# Fitting a minibinder to a sigma factor region 4 domain

The target is an RNA polymerase sigma factor 70 region 4 type 2 domain-containing protein from a Marinimicrobia bacterium: MAQYVHLDQVPDTGYVETSREKEWRKEEVWAAVGRLPTKQRLVVMMRISQALPFKDIGNILDITEGSAKVNYHHGIKRVKLLLGNNQ

The starting binder is a three-helix minibinder of 74 residues: DDDAIDAKTIFEMLLGGASNPRVSVLIEELFNPLEELRAVAKSKKNSKASKKKKKKLLKRATKLLDEIVRAMSQ

Predicted complex (target, then binder):
């Protein structure tokens, strides 16, 4: 759970995600994930959704643990770049 | 390291509900092969049947990911 979700969230009667109207839409995140190479998408999804250790991800994909780490790092970095305006 | 905090935000967005109901169904379907892959990894079995199951699950997960992306692009 995100401990640092700000208490400035507004109820439905005036709901605003973050004070700057900036929202990370699920659709935009999924679009960014979809632009990843297939192996990177799988690594990201396994790590994020299943909390799999990189060793186990490597075994699933028939790659090394180190390669799984690199694919995850590159995948997350690319998603961040695609979602941000600081490209 | 430098992606830990930002990865948590991406996690929340990916696992939070989708505004498109068809996409939400596809995301739920995606978790089935991912959970089975987790079970295969934890079992540490390396039989031919286990490897074949793993490959089938990977193909299904890949196809579902493609379908989700396609649905989001419409």
């Amino acid at each position: 759970m995100a401990q640092y979700v700000h208490l400035d969230q507004v109820p439905d009667t005036g709901y605003v995600e973050t004070s700057r109207e900036k929202e990370w839409r699920k659709e935009e995140v999924w679009a960014a994930v979809g632009r990843l190479p297939t192996k990177q998408r799988l690594v990201v999804m396994m790590r994020i959704s299943q909390a799999l250790p990189f060793k186990d991800i490597g075994n699933i994909l028939d790659i090394t643990e180190g390669s799984a780490k690199v694919n995850y790092h590159h995948g997350i970095k690319r998603v961040k770049l695609l979602l941000g305006n600081n490209q | 390291d430098d992606d830990a905090i930002d990865a948590k935000t991406i996690f929340e967005m990916l696992l939070g509900g989708a505004s498109n109901p068809r996409v939400s169904v596809l995301i739920e379907e995606l978790f089935n092969p991912l959970e089975e892959l987790r079970a295969v990894a934890k079992s540490k079995k390396n039989s031919k049947a286990s490897k074949k199951k793993k490959k089938k699950l990977l193909k299904r997960a890949t196809k579902l990911l493609d379908e989700i992306v396609r649905a989001m692009s419409q």

The target site is mostly helical, with hydrophobic residues such as W30, L42, M45 and I48 and charged ones such as R41, D56 and D62. All structures and changes in binding described here are computed, not measured. Each step mutates the best design so far and is compared with it.

## Helix 2

Step 1. Binder I27 rests against target W30. Is I to A at position 27 deleterious to binding?

Prediction: Yes, deleterious, so I27 stays. Alanine still touches W30, but binder L14 and L65 lose contacts with that residue. The larger side chain probably supports the packing around the tryptophan.

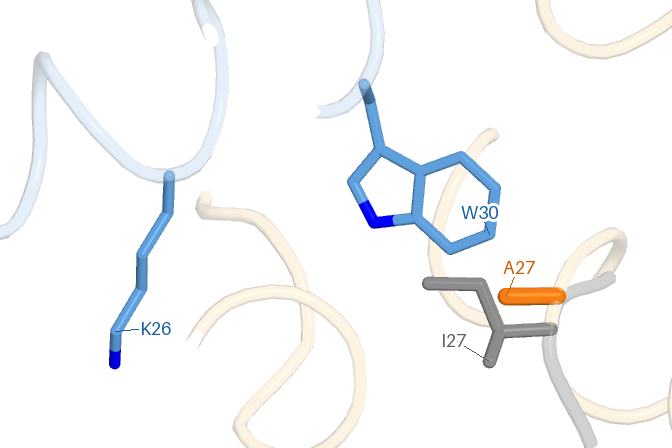
I to A at position 27 near target K26 and W30, with the old side chain gray, the new one orange and target residues blue. Each close-up shows one of several predicted models, with close polar atoms joined by dashes; the description keeps to bonds found in a majority of the models.

Step 2. Binder F31 touches target S49, and binder R38 lies against target Q50 and L52. What would you expect from F to N at position 31 with R to V at position 38?

Prediction: Expect roughly unchanged binding; neither mutation is kept. N31 only grazes the target, while V38 retains both of arginine's partners. Neither the ring nor the charge seems essential here.

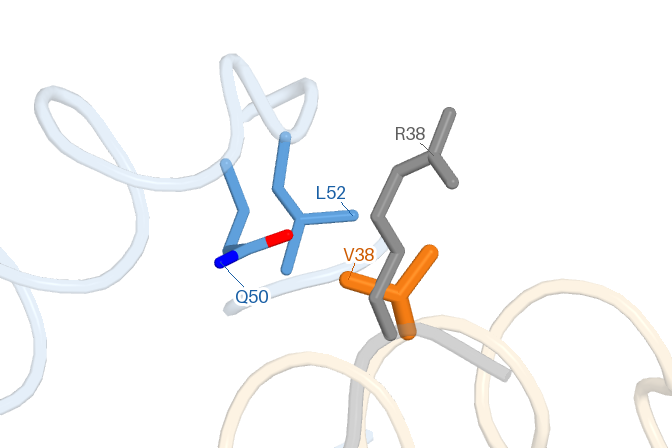
R to V at position 38, with target Q50 and L52.

## Helix 1 and the middle of helix 3

Step 3. Binder F11 sits on target I48. True or false: F to I at position 11 would boost affinity.

Prediction: False; affinity stays level, and F11 remains. Isoleucine also meets I48, suggesting that this hydrophobic contact needs no aromatic ring.

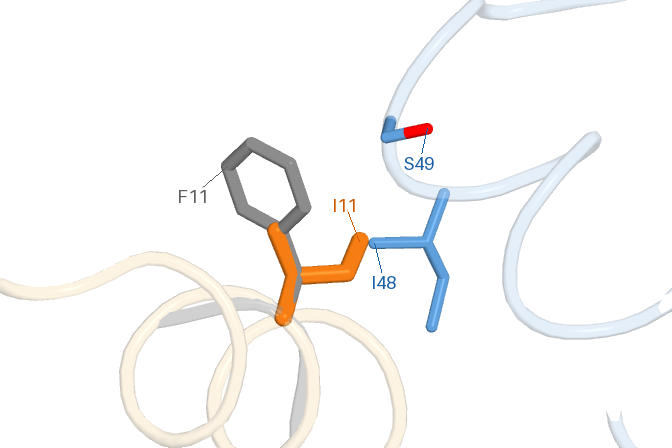
F to I at position 11, with target I48 and S49.

Step 4. Binder T9 has no steady target contact, and binder T62 touches target T38. How does T to F at position 9, with T to Y at position 62, alter the interaction?

Prediction: The interaction is essentially unaltered, and both threonines stay. F9 brushes target R25, V29 and L83, while Y62 reaches T38 and L42. The added bulk apparently fits without net benefit.

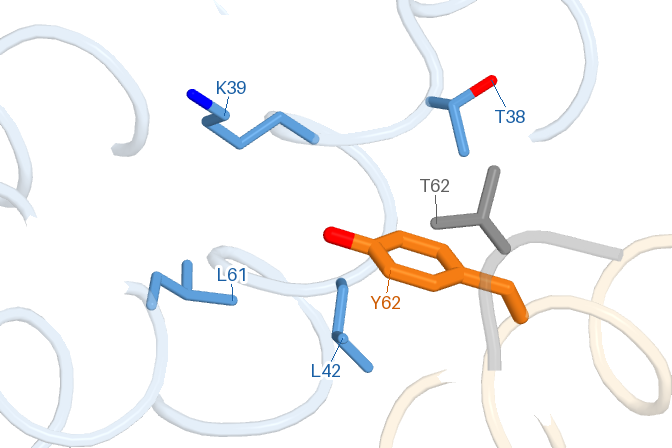
T to Y at position 62, with target T38, K39, L42 and L61.

Step 5. Binder A7 lightly touches target I48, Y72 and K80. Does A to M at position 7 strengthen the binder's hold?

Prediction: No, binding stays roughly where it was, so A7 is retained. Methionine settles against target I48 and I76, but binder I10 loses I76. One contact may simply replace another.

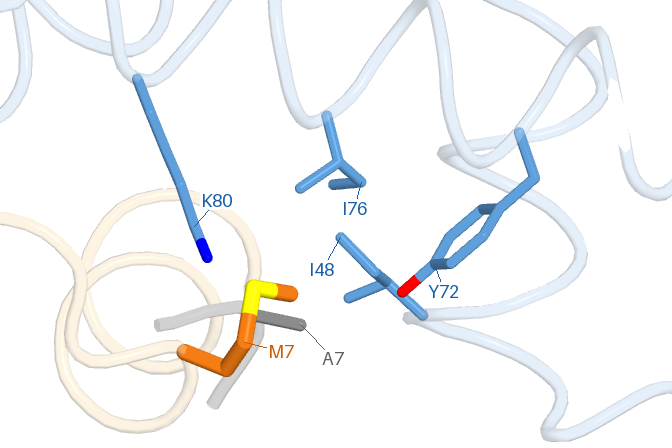
A to M at position 7, with target I48, Y72, I76 and K80.

Step 6. Binder K8 has no steady target contact. Binder L14 meets target V29, W30 and V33, with a backbone hydrogen bond to W30. Is the variant with K to E at position 8 and L to V at position 14 a stronger binder?

Prediction: No, it binds about as well and is set aside. E8 also finds no lasting partner. V14 lacks the hydrogen bond but touches target W30 and M45, which may compensate.

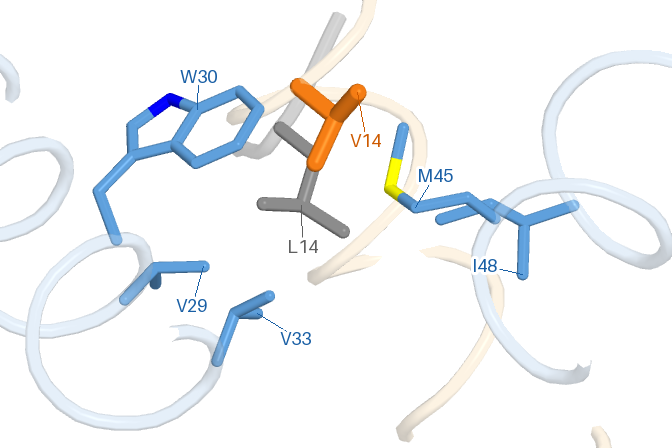
L to V at position 14, with target V29, W30, V33, M45 and I48.

## Around target M45 and M46

Step 7. Binder L65, in helix 3, contacts target W30 and M45. Is L to V at position 65 deleterious to binding?

Prediction: No; it is advantageous, and V65 enters the best design so far. The pose shifts, placing valine against target R41, L42 and M45. Binder L34 gains target M46, and binder R38 forms a salt bridge with target D56, though helix 1 loses some contacts. The shorter side chain plausibly lets helices 2 and 3 seat better.

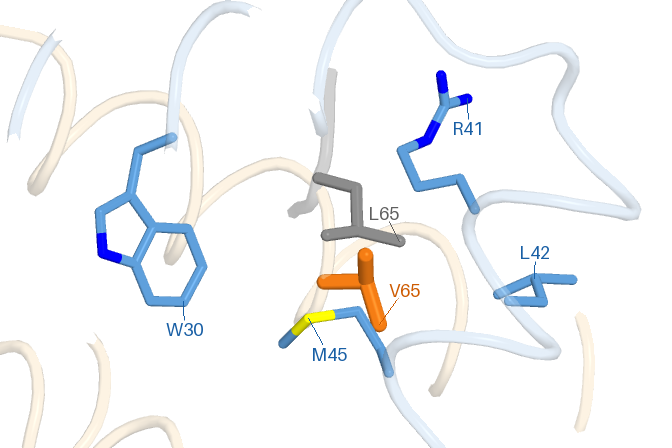
L to V at position 65, with target W30, R41, L42 and M45.

Step 8. Binder L34 now lies against target M46, Q50 and L52. What would you expect from L to Y at position 34?

Prediction: Expect much weaker binding, so L34 stays. Tyrosine meets target M45, M46 and Q50, the pose moves, and binder R38 loses its salt bridge. The ring is probably too bulky for this spot.

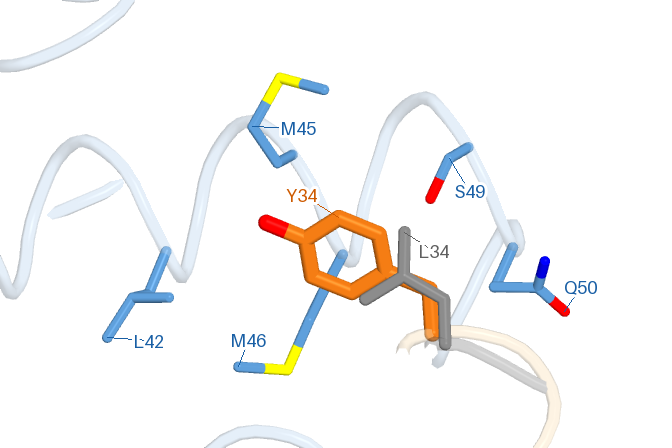
L to Y at position 34, with target L42, M45, M46, S49 and Q50, the old binder laid onto the new pose.

## The binder's N-terminal end

Step 9. Binder I10 touches target I48 and I76. True or false: I to L at position 10 would boost affinity.

Prediction: True, affinity goes up, and L10 is carried forward. Leucine keeps only I48, while binder V69 gains target V33 and binder S73 packs against target W30. Leucine suits helices well and may ease the fit, but its own contacts do not explain the gain.

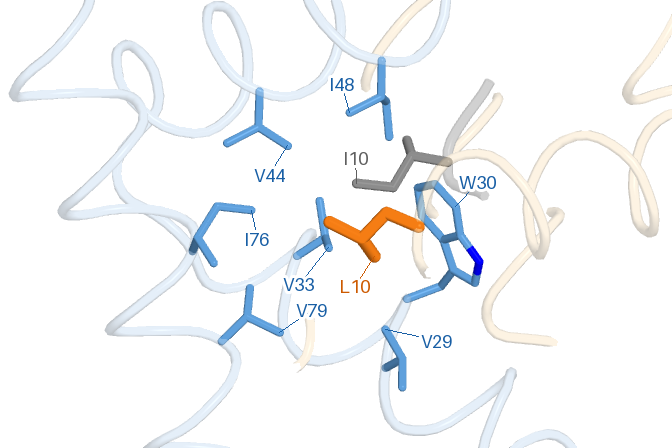
I to L at position 10, with target W30, V33, I48 and I76 among its surroundings.

Step 10. Binder I5, in the opening loop, grazes target I76 and V79, and binder F11 now only skims target I48. How does I to F at position 5, with F to M at position 11, alter the interaction?

Prediction: The interaction is enhanced, and both mutations are kept. F5 nestles among target W24, V29, V79, K80 and L83, and M11 rests on I48. Binder L10 also gains target W30 and V33. Filling a largely hydrophobic patch with a ring is a plausible cause, but neither mutation is tried alone.

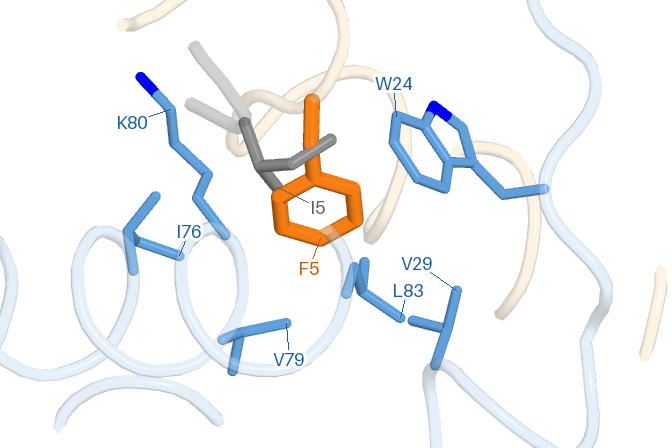
I to F at position 5, with target W24, V29, I76, V79, K80 and L83.

Step 11. Binder L14 now contacts target W30, I48 and S49. Does L to M at position 14 strengthen the binder's hold?

Prediction: No, binding gets weaker, and L14 remains. Methionine touches target V29, W30, V33 and I48 and makes a backbone hydrogen bond to W30. However, binder F5 loses V29, and binder L10 loses W30 and V33. The longer side chain seems to displace its neighbors.

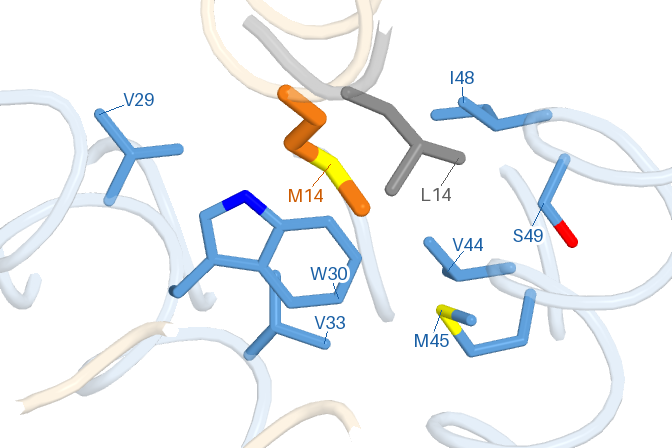
L to M at position 14, with target V29, W30, V33, I48 and S49 among its surroundings.

## Around target L42 and W30, and the interface edges

Step 12. Binder T62 now rests on target L42. Is the variant with T to S at position 62 a stronger binder?

Prediction: No, it is a far weaker binder and is dropped. Serine only brushes target T38, R41 and L42. The pose shifts, and binder F5 and L10 lose hydrophobic contacts. Threonine and the tyrosine of step 4 both pack against L42, so serine probably offers too little nonpolar surface.

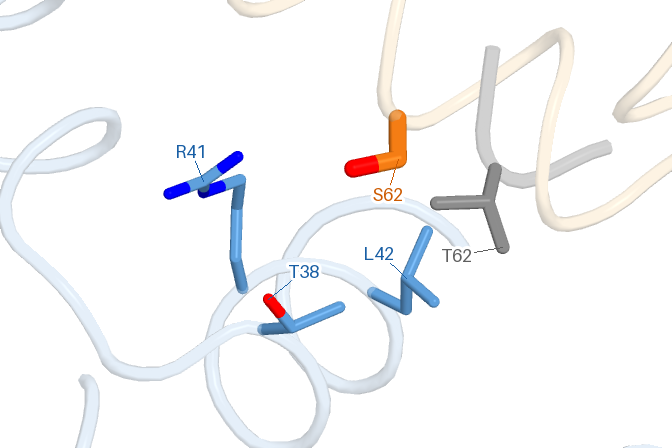
T to S at position 62, with target T38, R41 and L42.

Step 13. Binder L14 still meets target W30, I48 and S49, and binder T62 meets target L42. Is L to M at position 14, combined with T to S at position 62, deleterious?

Prediction: Yes, strongly deleterious, and neither is kept. M14 spreads across target V29, W30, V33, M45 and I48, and S62 hydrogen-bonds to target R41. The pose again moves, and the new contacts apparently cannot repay the packing lost at binder F5, L10 and position 62.

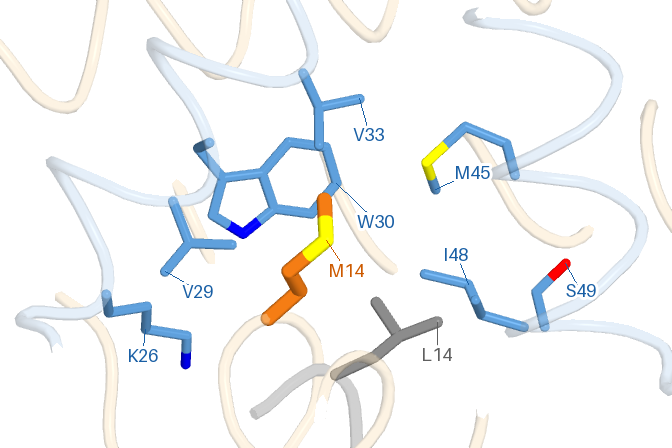
L to M at position 14, with target K26, V29, W30, V33, M45, I48 and S49.

Step 14. Binder D1 makes a backbone hydrogen bond to target K80. What would you expect from D to S at position 1?

Prediction: Expect little change in binding; D1 stays. Serine has no steady contact, suggesting that this bond at the chain's end contributes little.

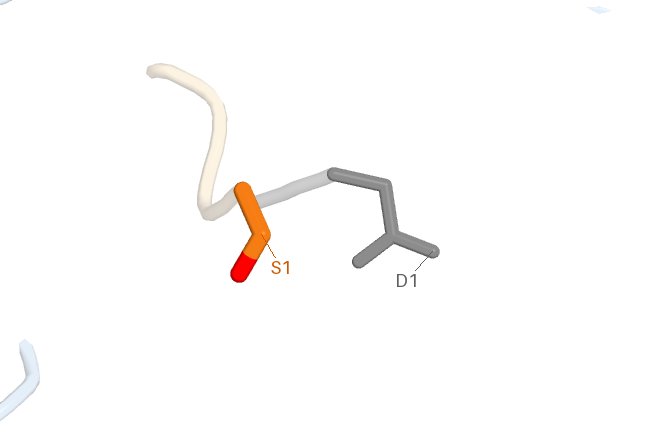
D to S at position 1, the old binder laid onto the new pose, with no target residue close enough to draw.

Step 15. Binder R38 lies against target L52 and D56 and forms a salt bridge with D56. True or false: R to K at position 38 would boost affinity.

Prediction: False; affinity stays level, and R38 is retained. Lysine touches target L52, D56 and I60 without the salt bridge. As with valine in step 2, packing on L52 seems sufficient.

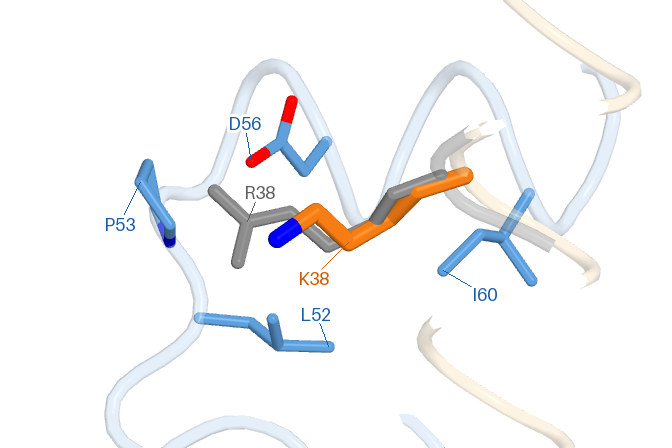
R to K at position 38, with target L52, P53, D56 and I60.

Step 16. Binder D2 grazes target K80, and binder M72 contacts target K26 and W30. How does D to Y at position 2, with M to I at position 72, alter the interaction?

Prediction: The interaction is greatly diminished, and both mutations are discarded. Y2 meets target H73, while I72 meets target E27 and W30. The pose shifts, again costing binder F5 and L10 contacts. Either the new ring or the stiffer, branched isoleucine could be responsible.

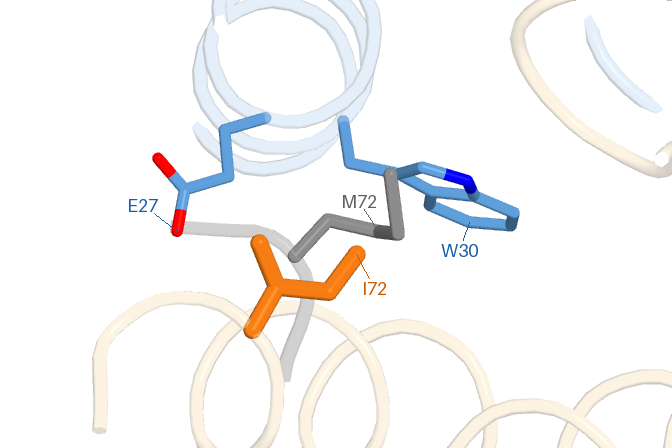
M to I at position 72, with target E27 and W30, the old binder laid onto the new pose.

## What this target wants

The best design overall comes from step 10 and carries F5, L10, M11 and V65. It is predicted to bind far better than the starting binder, with a confidently modelled interface.

Its sequence is: DDDAFDAKTLMEMLLGGASNPRVSVLIEELFNPLEELRAVAKSKKNSKASKKKKKKLLKRATKLVDEIVRAMSQ

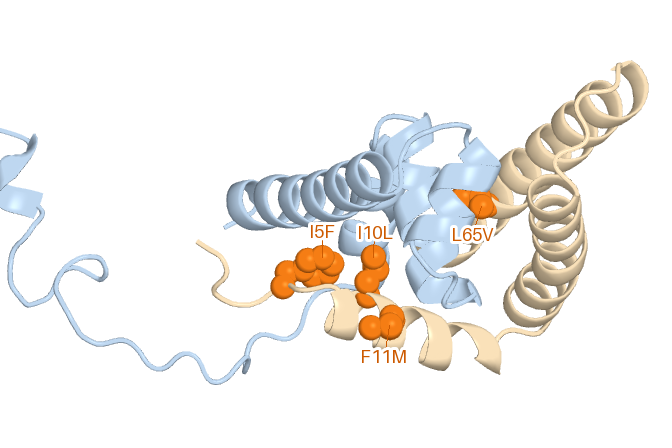
The final complex, with the target pale blue, the binder pale orange and side chains that differ from the start as orange spheres.

The predictions favor a broad hydrophobic interface with carefully sized side chains. At the binder's N-terminal end, they favor leucines at 10 and 14 against target W30 and I48. They also favor, as a pair, F5 in the patch around target W24, V79 and L83 and M11 on target I48.

In binder helices 2 and 3, they favor isoleucine over alanine at 27, leucine at 34 against target M46 and L52, threonine at 62 on target L42, and compact valine at 65 against target L42 and M45. Salt bridges from binder K54 to target D62 and binder D66 to target R41 appear in both the starting and final models, though no step tests them. Binder positions 1 and 38 look tolerant.

The predictions argue against tyrosine at binder position 34, serine at 62, methionine at 14, and Y2 combined with I72. Above all, they disfavor new local contacts that cost binder F5 and L10 their packing around target V29, W30 and V33.